# Nanobody mutations against a YolD-like protein

The target was a YolD-like family protein from *Staphylococcus cohnii*.

Target sequence: MERPILSEDQLNELNDTLVYKMFHDPSLTVSYYKDGYIENVEGIIHKVGDLEECLYIHVEDELRKISLMDIVDIK

Starting nanobody (numbered sequentially, like the target): QVQLQESGGGLVQAGGSLRLSCAASGYTDSISGTGWYRQAPGKEREFVAAITSRGRTEYADSVKGRFTISRDNAKNTVYLQMNSLKPEDTAVYYCAALTLFFWSERYWGQGTQVTVSS

Computed backbone of the complex, before any changes:
Amino acid sequence: MERPILSEDQLNELNDTLVYKMFHDPSLTVSYYKDGYIENVEGIIHKVGDLEECLYIHVEDELRKISLMDIVDIK
Amino acid sequence: QVQLQESGGGLVQAGGSLRLSCAASGYTDSISGTGWYRQAPGKEREFVAAITSRGRTEYADSVKGRFTISRDNAKNTVYLQMNSLKPEDTAVYYCAALTLFFWSERYWGQGTQVTVSS
Repeated sequence: MERPILSEDQLNELNDTLVYKMFHDPSLTVSYYKDGYIENVEGIIHKVGDLEECLYIHVEDELRKISLMDIVDIK
Repeated sequence: QVQLQESGGGLVQAGGSLRLSCAASGYTDSISGTGWYRQAPGKEREFVAAITSRGRTEYADSVKGRFTISRDNAKNTVYLQMNSLKPEDTAVYYCAALTLFFWSERYWGQGTQVTVSS
């Protein structure tokens, strides 16, 4: 599938969700675009690197890097 | 590069109200959210409330309906209105700010004591 295009409202909602996850309950499920598919990963927020445009999360004791450009949903 | 100063704490009777203020200075345009935490003696610091730069709010279950977080952008100040206070609300209240511009960074105030007597 092609990379999904999120609306401004969807992007704002993702940003708000990310922000308050970092304030409270940093566990999350990230849905992201990878090689024509939407994949899900569950983990704990480590940090967000705006200059690198990525989210770092802990998944089963490993650090996983996900491009912000690929994220389609955060729960 | 962000400094936070809390104010408004004090001693109040149960059932009373207080309004806490968190004034931000420095590089405040980068703040993505501001929140309040509290810590009672011998307990872990716990989340109370947060507000995003877009105005969305979240509250801990223990304070929903009693506390209201708000923001005055002209003053770079976030408020926590605390109503129907209970002795278990007694704690040092800390303001925290989150920036996401370069790296996610968290900045803390020094805290303000709230004591609720029965």

All structures and binding outcomes here were predicted by computer, and none was measured.

## Step 1: Glu58→Tyr

Binder Glu58, in CDR2, lay against target Tyr20. With Glu58→Tyr, affinity was predicted to rise over the starting design, and the variant became the reference. The tyrosine kept that contact and hydrogen-bonded to the backbone of target Asp16, while binder Phe101 gained contact with target Leu51. A neutral ring probably suited this acidic helix better than another carboxylate.

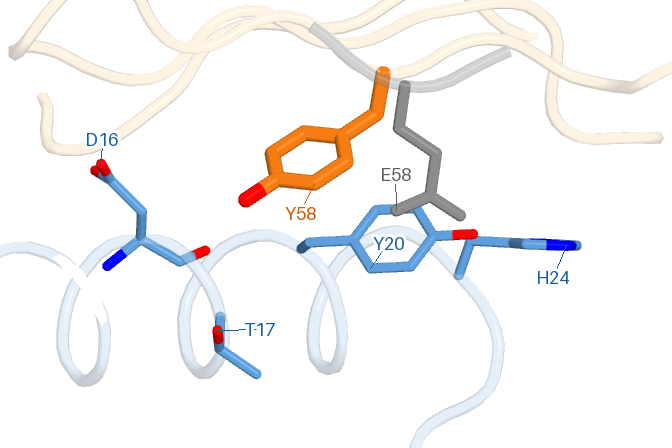
Glu58→Tyr with target Asp16, Thr17, Tyr20 and His24; close-ups show old side chains gray, new ones orange and target residues blue. Here and below, any dashes link polar atoms that lie close in one sampled model; the text goes by what most predictions agree on, which may be fewer bonds.

## Step 2: Arg106→Phe

In CDR3, binder Arg106 hydrogen-bonded to the backbone of target Met22. Arg106→Phe tightened the predicted grip and was carried forward. The ring settled against target Met22 and Phe23, although binder Phe101 lost its contact with target Leu51. Covering these hydrophobic side chains was apparently worth more than the hydrogen bond.

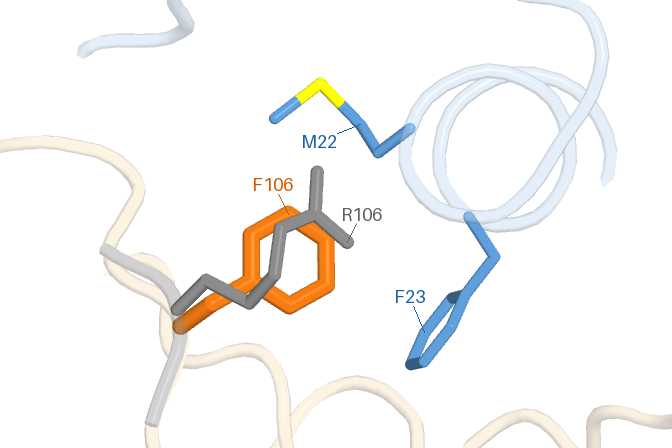
Arg106→Phe with target Met22 and Phe23.

## Step 3: Phe101→Tyr

Binder Phe101, in CDR3, only grazed target Asp50. Grafting Phe101→Tyr onto the reference left the modelled grip about the same, and it was not kept. Tyr101 formed a backbone-to-backbone hydrogen bond with target Leu51. That bond did not involve the added hydroxyl, which seemed to have little to do in this loop arrangement.

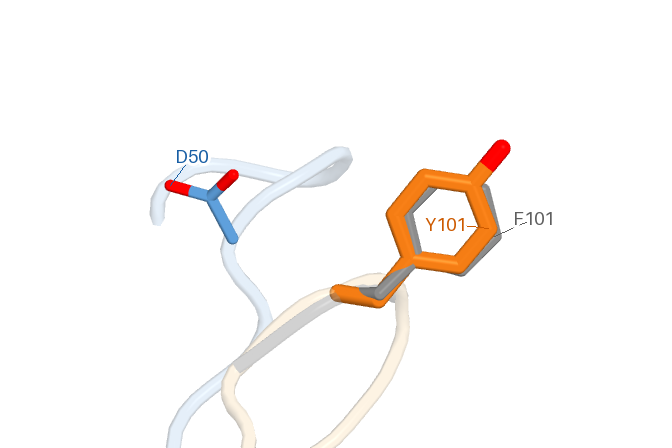
Phe101→Tyr with target Asp50.

## Step 4: Arg54→Gly

Binder Arg54, in CDR2, rested on target Asn12 and Asp16. For the Arg54→Gly variant, predicted binding persisted essentially unchanged, so the reference stayed. Glycine hardly reached target Asp16. Also lost were binder Arg56's salt bridge to target Glu13, binder Tyr58's hydrogen bond to target Asp16 and binder Leu100's contact with target Val48. The contacts did not explain why this cost so little.

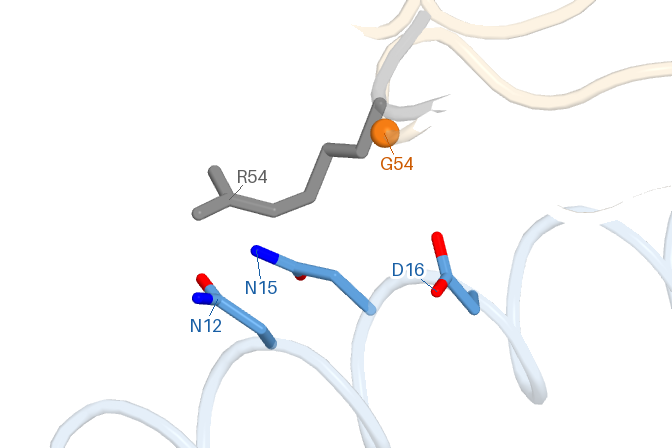
Arg54→Gly with target Asn12, Asn15 and Asp16.

## Step 5: Arg54→Tyr + Arg56→Leu + Tyr58→Phe

In CDR2, Arg54 touched target Asn12 and Asp16, while Arg56 touched Asp16 and formed a salt bridge with target Glu13. Binder Tyr58 met target Tyr20 and the Asp16 backbone. The triple variant was predicted to bind less avidly than the reference and was dropped.

Tyr54 and Leu56 still touched the helix, and Phe58 met target Tyr20 and Phe23. The salt bridge and hydrogen bond vanished, as did binder Phe47's contact with target Tyr20. Removing positive charge beside an acidic surface may have hurt, but no single mutation could be blamed.

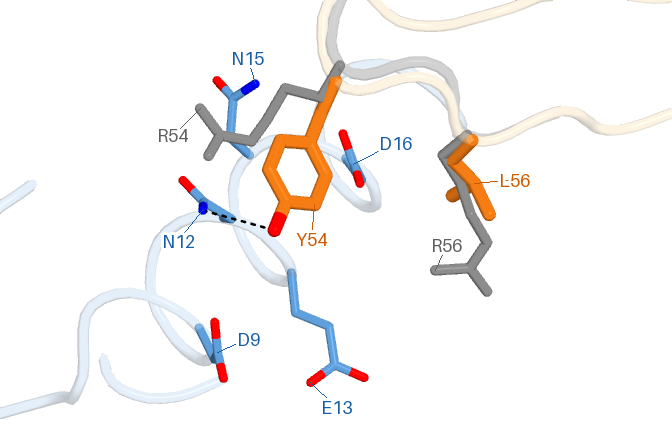
Arg54→Tyr + Arg56→Leu with target Asp9, Asn12, Glu13, Asn15 and Asp16.

## Step 6: Tyr58→Phe + Leu100→Arg + Phe102→Ile

Binder Tyr58 engaged target Asp16 and Tyr20. In CDR3, Leu100 touched target Val48, and Phe102 lay against target Leu51 while bonding to the Asp50 backbone. Computationally, the variant bound comparably to the reference, which was retained.

Arg100 kept target Val48 and added a salt bridge and backbone hydrogen bond with Asp50. Phe58 kept only target Tyr20, Ile102 merely brushed the target, and binder Arg54 lost contact with target Asp16. Gains and losses may have cancelled.

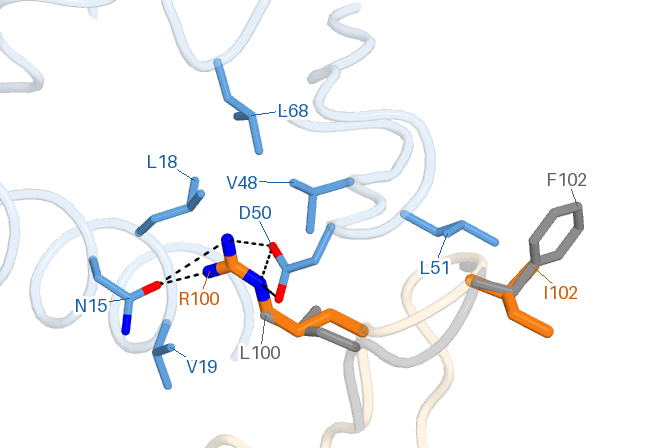
Leu100→Arg + Phe102→Ile with target Asn15, Leu18, Val19, Val48, Asp50, Leu51 and Leu68.

## Step 7: Leu100→Lys

Binder Leu100 sat against Val48, on a target strand. With Leu100→Lys, affinity was expected to fall, and the mutation was discarded. Lysine touched target Asp50 without forming a salt bridge, and both it and binder Trp103 lost target Val48. Unlike arginine in step 6, it gave up the hydrophobic contact with no charge pairing in return, which probably explained the decline.

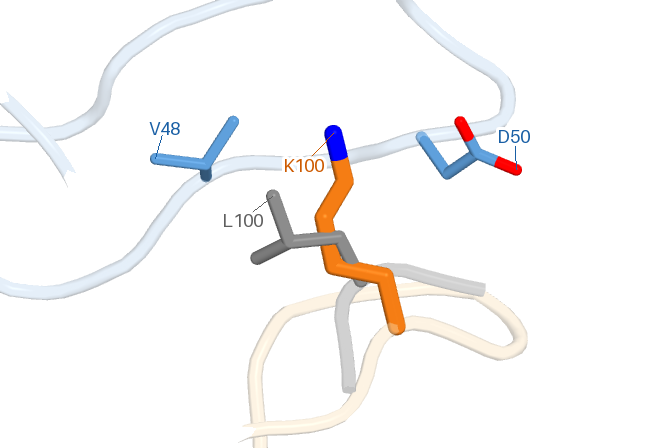
Leu100→Lys with target Val48 and Asp50.

## Step 8: Ser32→Thr + Gly33→Tyr + Thr52→Lys

In CDR1, Ser32 and Gly33 skimmed target Val19, and Gly33 also Phe23. Binder Thr52, in CDR2, hydrogen-bonded to target Asp16 and touched Val19. These mutations greatly loosened the predicted grip and were not kept. The variant could not be placed reliably, so its contacts were unknown. Larger residues may have crowded the target helix, though their separate effects were unresolved.

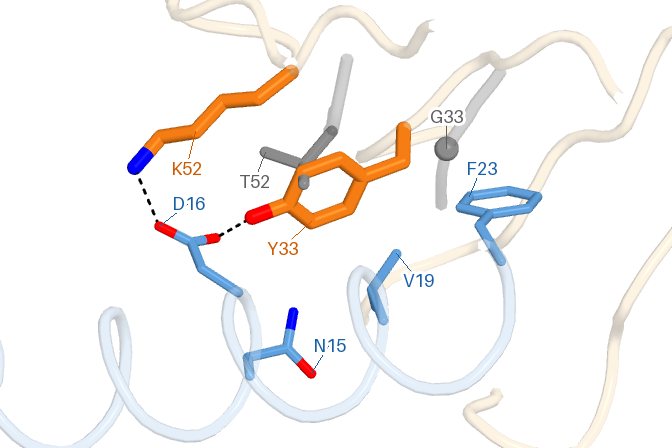
Thr52→Lys + Gly33→Tyr with target Asn15, Asp16, Val19 and Phe23.

## Step 9: Tyr58→Gln + Leu100→Val + Phe101→Tyr

Binder Tyr58 engaged target Asp16 and Tyr20, binder Leu100 met target Val48, and binder Phe101 grazed target Asp50. Grafting the three mutations onto the reference weakened the modelled grip, so they were set aside.

Gln58 kept target Tyr20 but lost the hydrogen bond. Val100 and Tyr101 made backbone bonds to target Asp50 and Leu51, respectively, and binder Arg56 gained a salt bridge to target Asp16. However, binder positions 100 and 103 both lost target Val48. Since Tyr101 alone had been neutral, the other two mutations were the likelier causes.

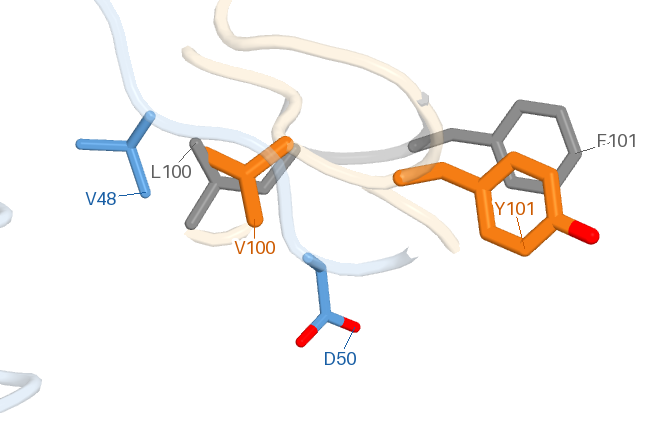
Leu100→Val + Phe101→Tyr with target Val48 and Asp50.

## Step 10: Arg54→Ser

Binder Arg54 lay along target Asn12 and Asp16. For the Arg54→Ser variant, predicted binding held about steady, and the reference stood. Serine hydrogen-bonded to target Asp16, while binder Arg56 lost its salt bridge to target Glu13. Together with step 4, this suggested that position 54 needed neither length nor charge.

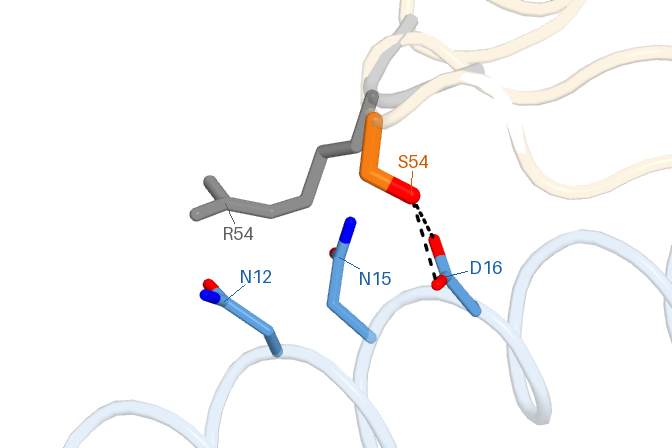
Arg54→Ser with target Asn12, Asn15 and Asp16.

## Step 11: Phe102→Met

Binder Phe102 touched target Leu51 and shared a backbone hydrogen bond with target Asp50. The Phe102→Met variant was predicted to bind about as well as the reference and was not adopted. Methionine preserved the backbone bond but lost target Leu51, suggesting that the ring had contributed little.

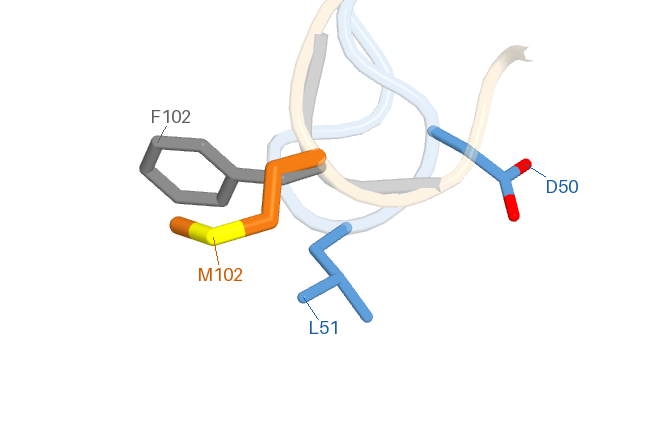
Phe102→Met with target Asp50 and Leu51.

## Step 12: Gly35→Tyr

Binder Gly35, in CDR1, made only faint contact with target Phe23. Computationally, the binder carrying Gly35→Tyr bound far less favorably than the reference and was dropped. No trustworthy binding arrangement emerged. Glycine probably left room for target Phe23 to nestle among binder Tyr37, Phe47, Ala50 and Leu98, room that a tyrosine would have taken.

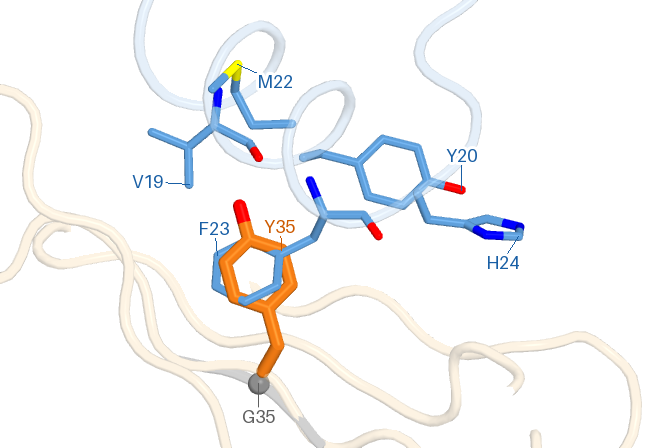
Gly35→Tyr, laid onto the earlier design's pose, with target Val19, Tyr20, Met22, Phe23 and His24.

## Step 13: Gly33→Trp + Gly35→Arg + Ala50→Phe

Both CDR1 glycines lay just within reach of target Phe23, and Gly33 also of Val19. Binder Ala50, in CDR2, pressed against target Phe23. With all three replaced, affinity was predicted to fall sharply, and the reference remained. The complex was again too uncertain to reveal contacts. Overfilling the space around target Phe23 was plausible, although only position 35 had been tested alone.

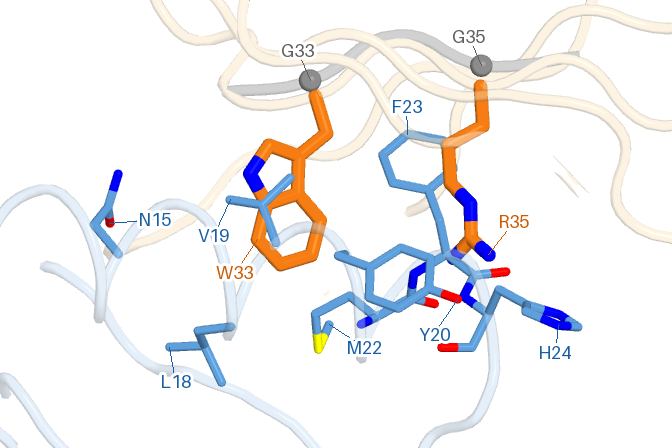
Gly33→Trp + Gly35→Arg, laid onto the earlier design's pose, with target Asn15, Leu18, Val19, Tyr20, Met22, Phe23 and His24.

## Step 14: Arg56→Tyr

Binder Arg56 paired with target Glu13 and leaned on Asp16. Arg56→Tyr loosened the computed grip and was discarded. Tyrosine kept target Asp16 but could not form the salt bridge. Because that bridge had disappeared harmlessly in steps 4 and 10, positive charge near the acidic helix probably mattered more than the particular pairing.

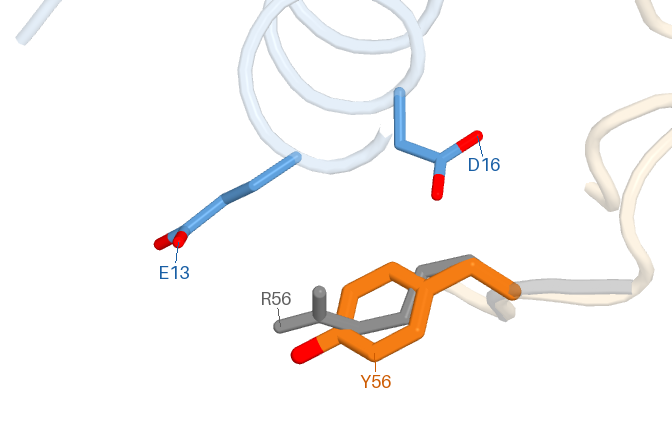
Arg56→Tyr with target Glu13 and Asp16.

## Step 15: Leu100→Gly

Binder Leu100 contacted target Val48. Grafting Leu100→Gly onto the reference weakened its predicted hold, and the mutation was not kept. Glycine made no lasting target contact, and binder Trp103 lost target Val48, Gly49 and Glu52. Leucine therefore seemed both to supply hydrophobic contact and to help position CDR3.

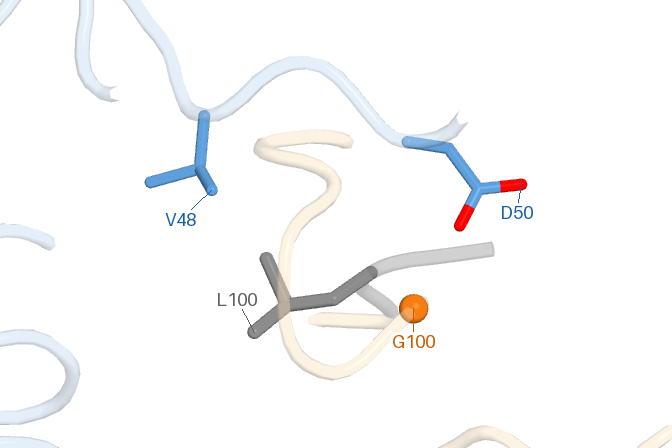
Leu100→Gly with target Val48 and Asp50.

## Step 16: Phe101→Tyr + Phe102→Gly + Trp103→Gly

In CDR3, Phe101 grazed target Asp50, Phe102 engaged target Asp50 and Leu51, and Trp103 spread across target Lys47, Val48, Gly49, Glu52 and Tyr56. For this variant, predicted binding improved, and it became the reference.

Tyr101 now hydrogen-bonded to target Asn15 and lay against Asn15 and Leu68. Gly102 scarcely touched the target, Gly103 formed a backbone bond with target Gly49, and binder Leu100 gained target Leu18. Tyr101 alone had been neutral, so the flexible glycines may have let the loop seat it differently, but their individual roles were untested.

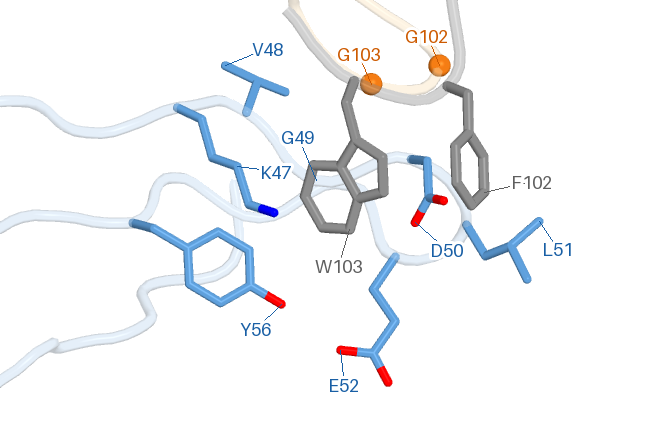
Trp103→Gly + Phe102→Gly with target Lys47, Val48, Gly49, Asp50, Leu51, Glu52 and Tyr56.

## Final design and target preferences

The best design carried Glu58→Tyr + Phe101→Tyr + Phe102→Gly + Trp103→Gly + Arg106→Phe. It was predicted to bind far better than the start, with a confidently modelled interface.

Final sequence: QVQLQESGGGLVQAGGSLRLSCAASGYTDSISGTGWYRQAPGKEREFVAAITSRGRTYYADSVKGRFTISRDNAKNTVYLQMNSLKPEDTAVYYCAALTLYGGSEFYWGQGTQVTVSS

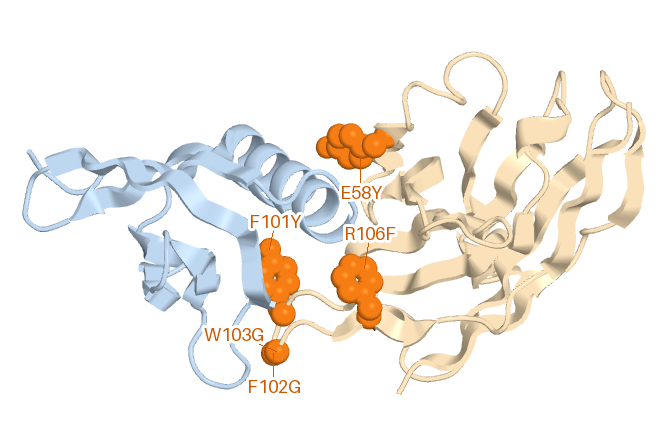
The final complex, with the target pale blue, the binder pale orange and side chains differing from the start as orange spheres.

The predictions favored a hydrophobic cradle for target Val19, Met22 and Phe23, built from binder Tyr37, Phe47, Ala50, Leu98 and Phe106, with glycine at 35 and probably 33 leaving room. Along the acidic part of the helix, they favored positive charge at binder position 56 and tyrosine at 58. Binder Thr52 held a hydrogen bond to target Asp16, while position 54 tolerated small residues.

In CDR3, the predictions favored Leu100 against target Leu18 and Val48, and Tyr101, when followed by two glycines, reaching target Asn15 and Leu68. Binder Gly103 and Ser104 supplied backbone bonds to target Gly49 and Val48. They argued against bulk beside target Phe23, an uncharged residue at binder position 56, and lysine or glycine in place of binder Leu100.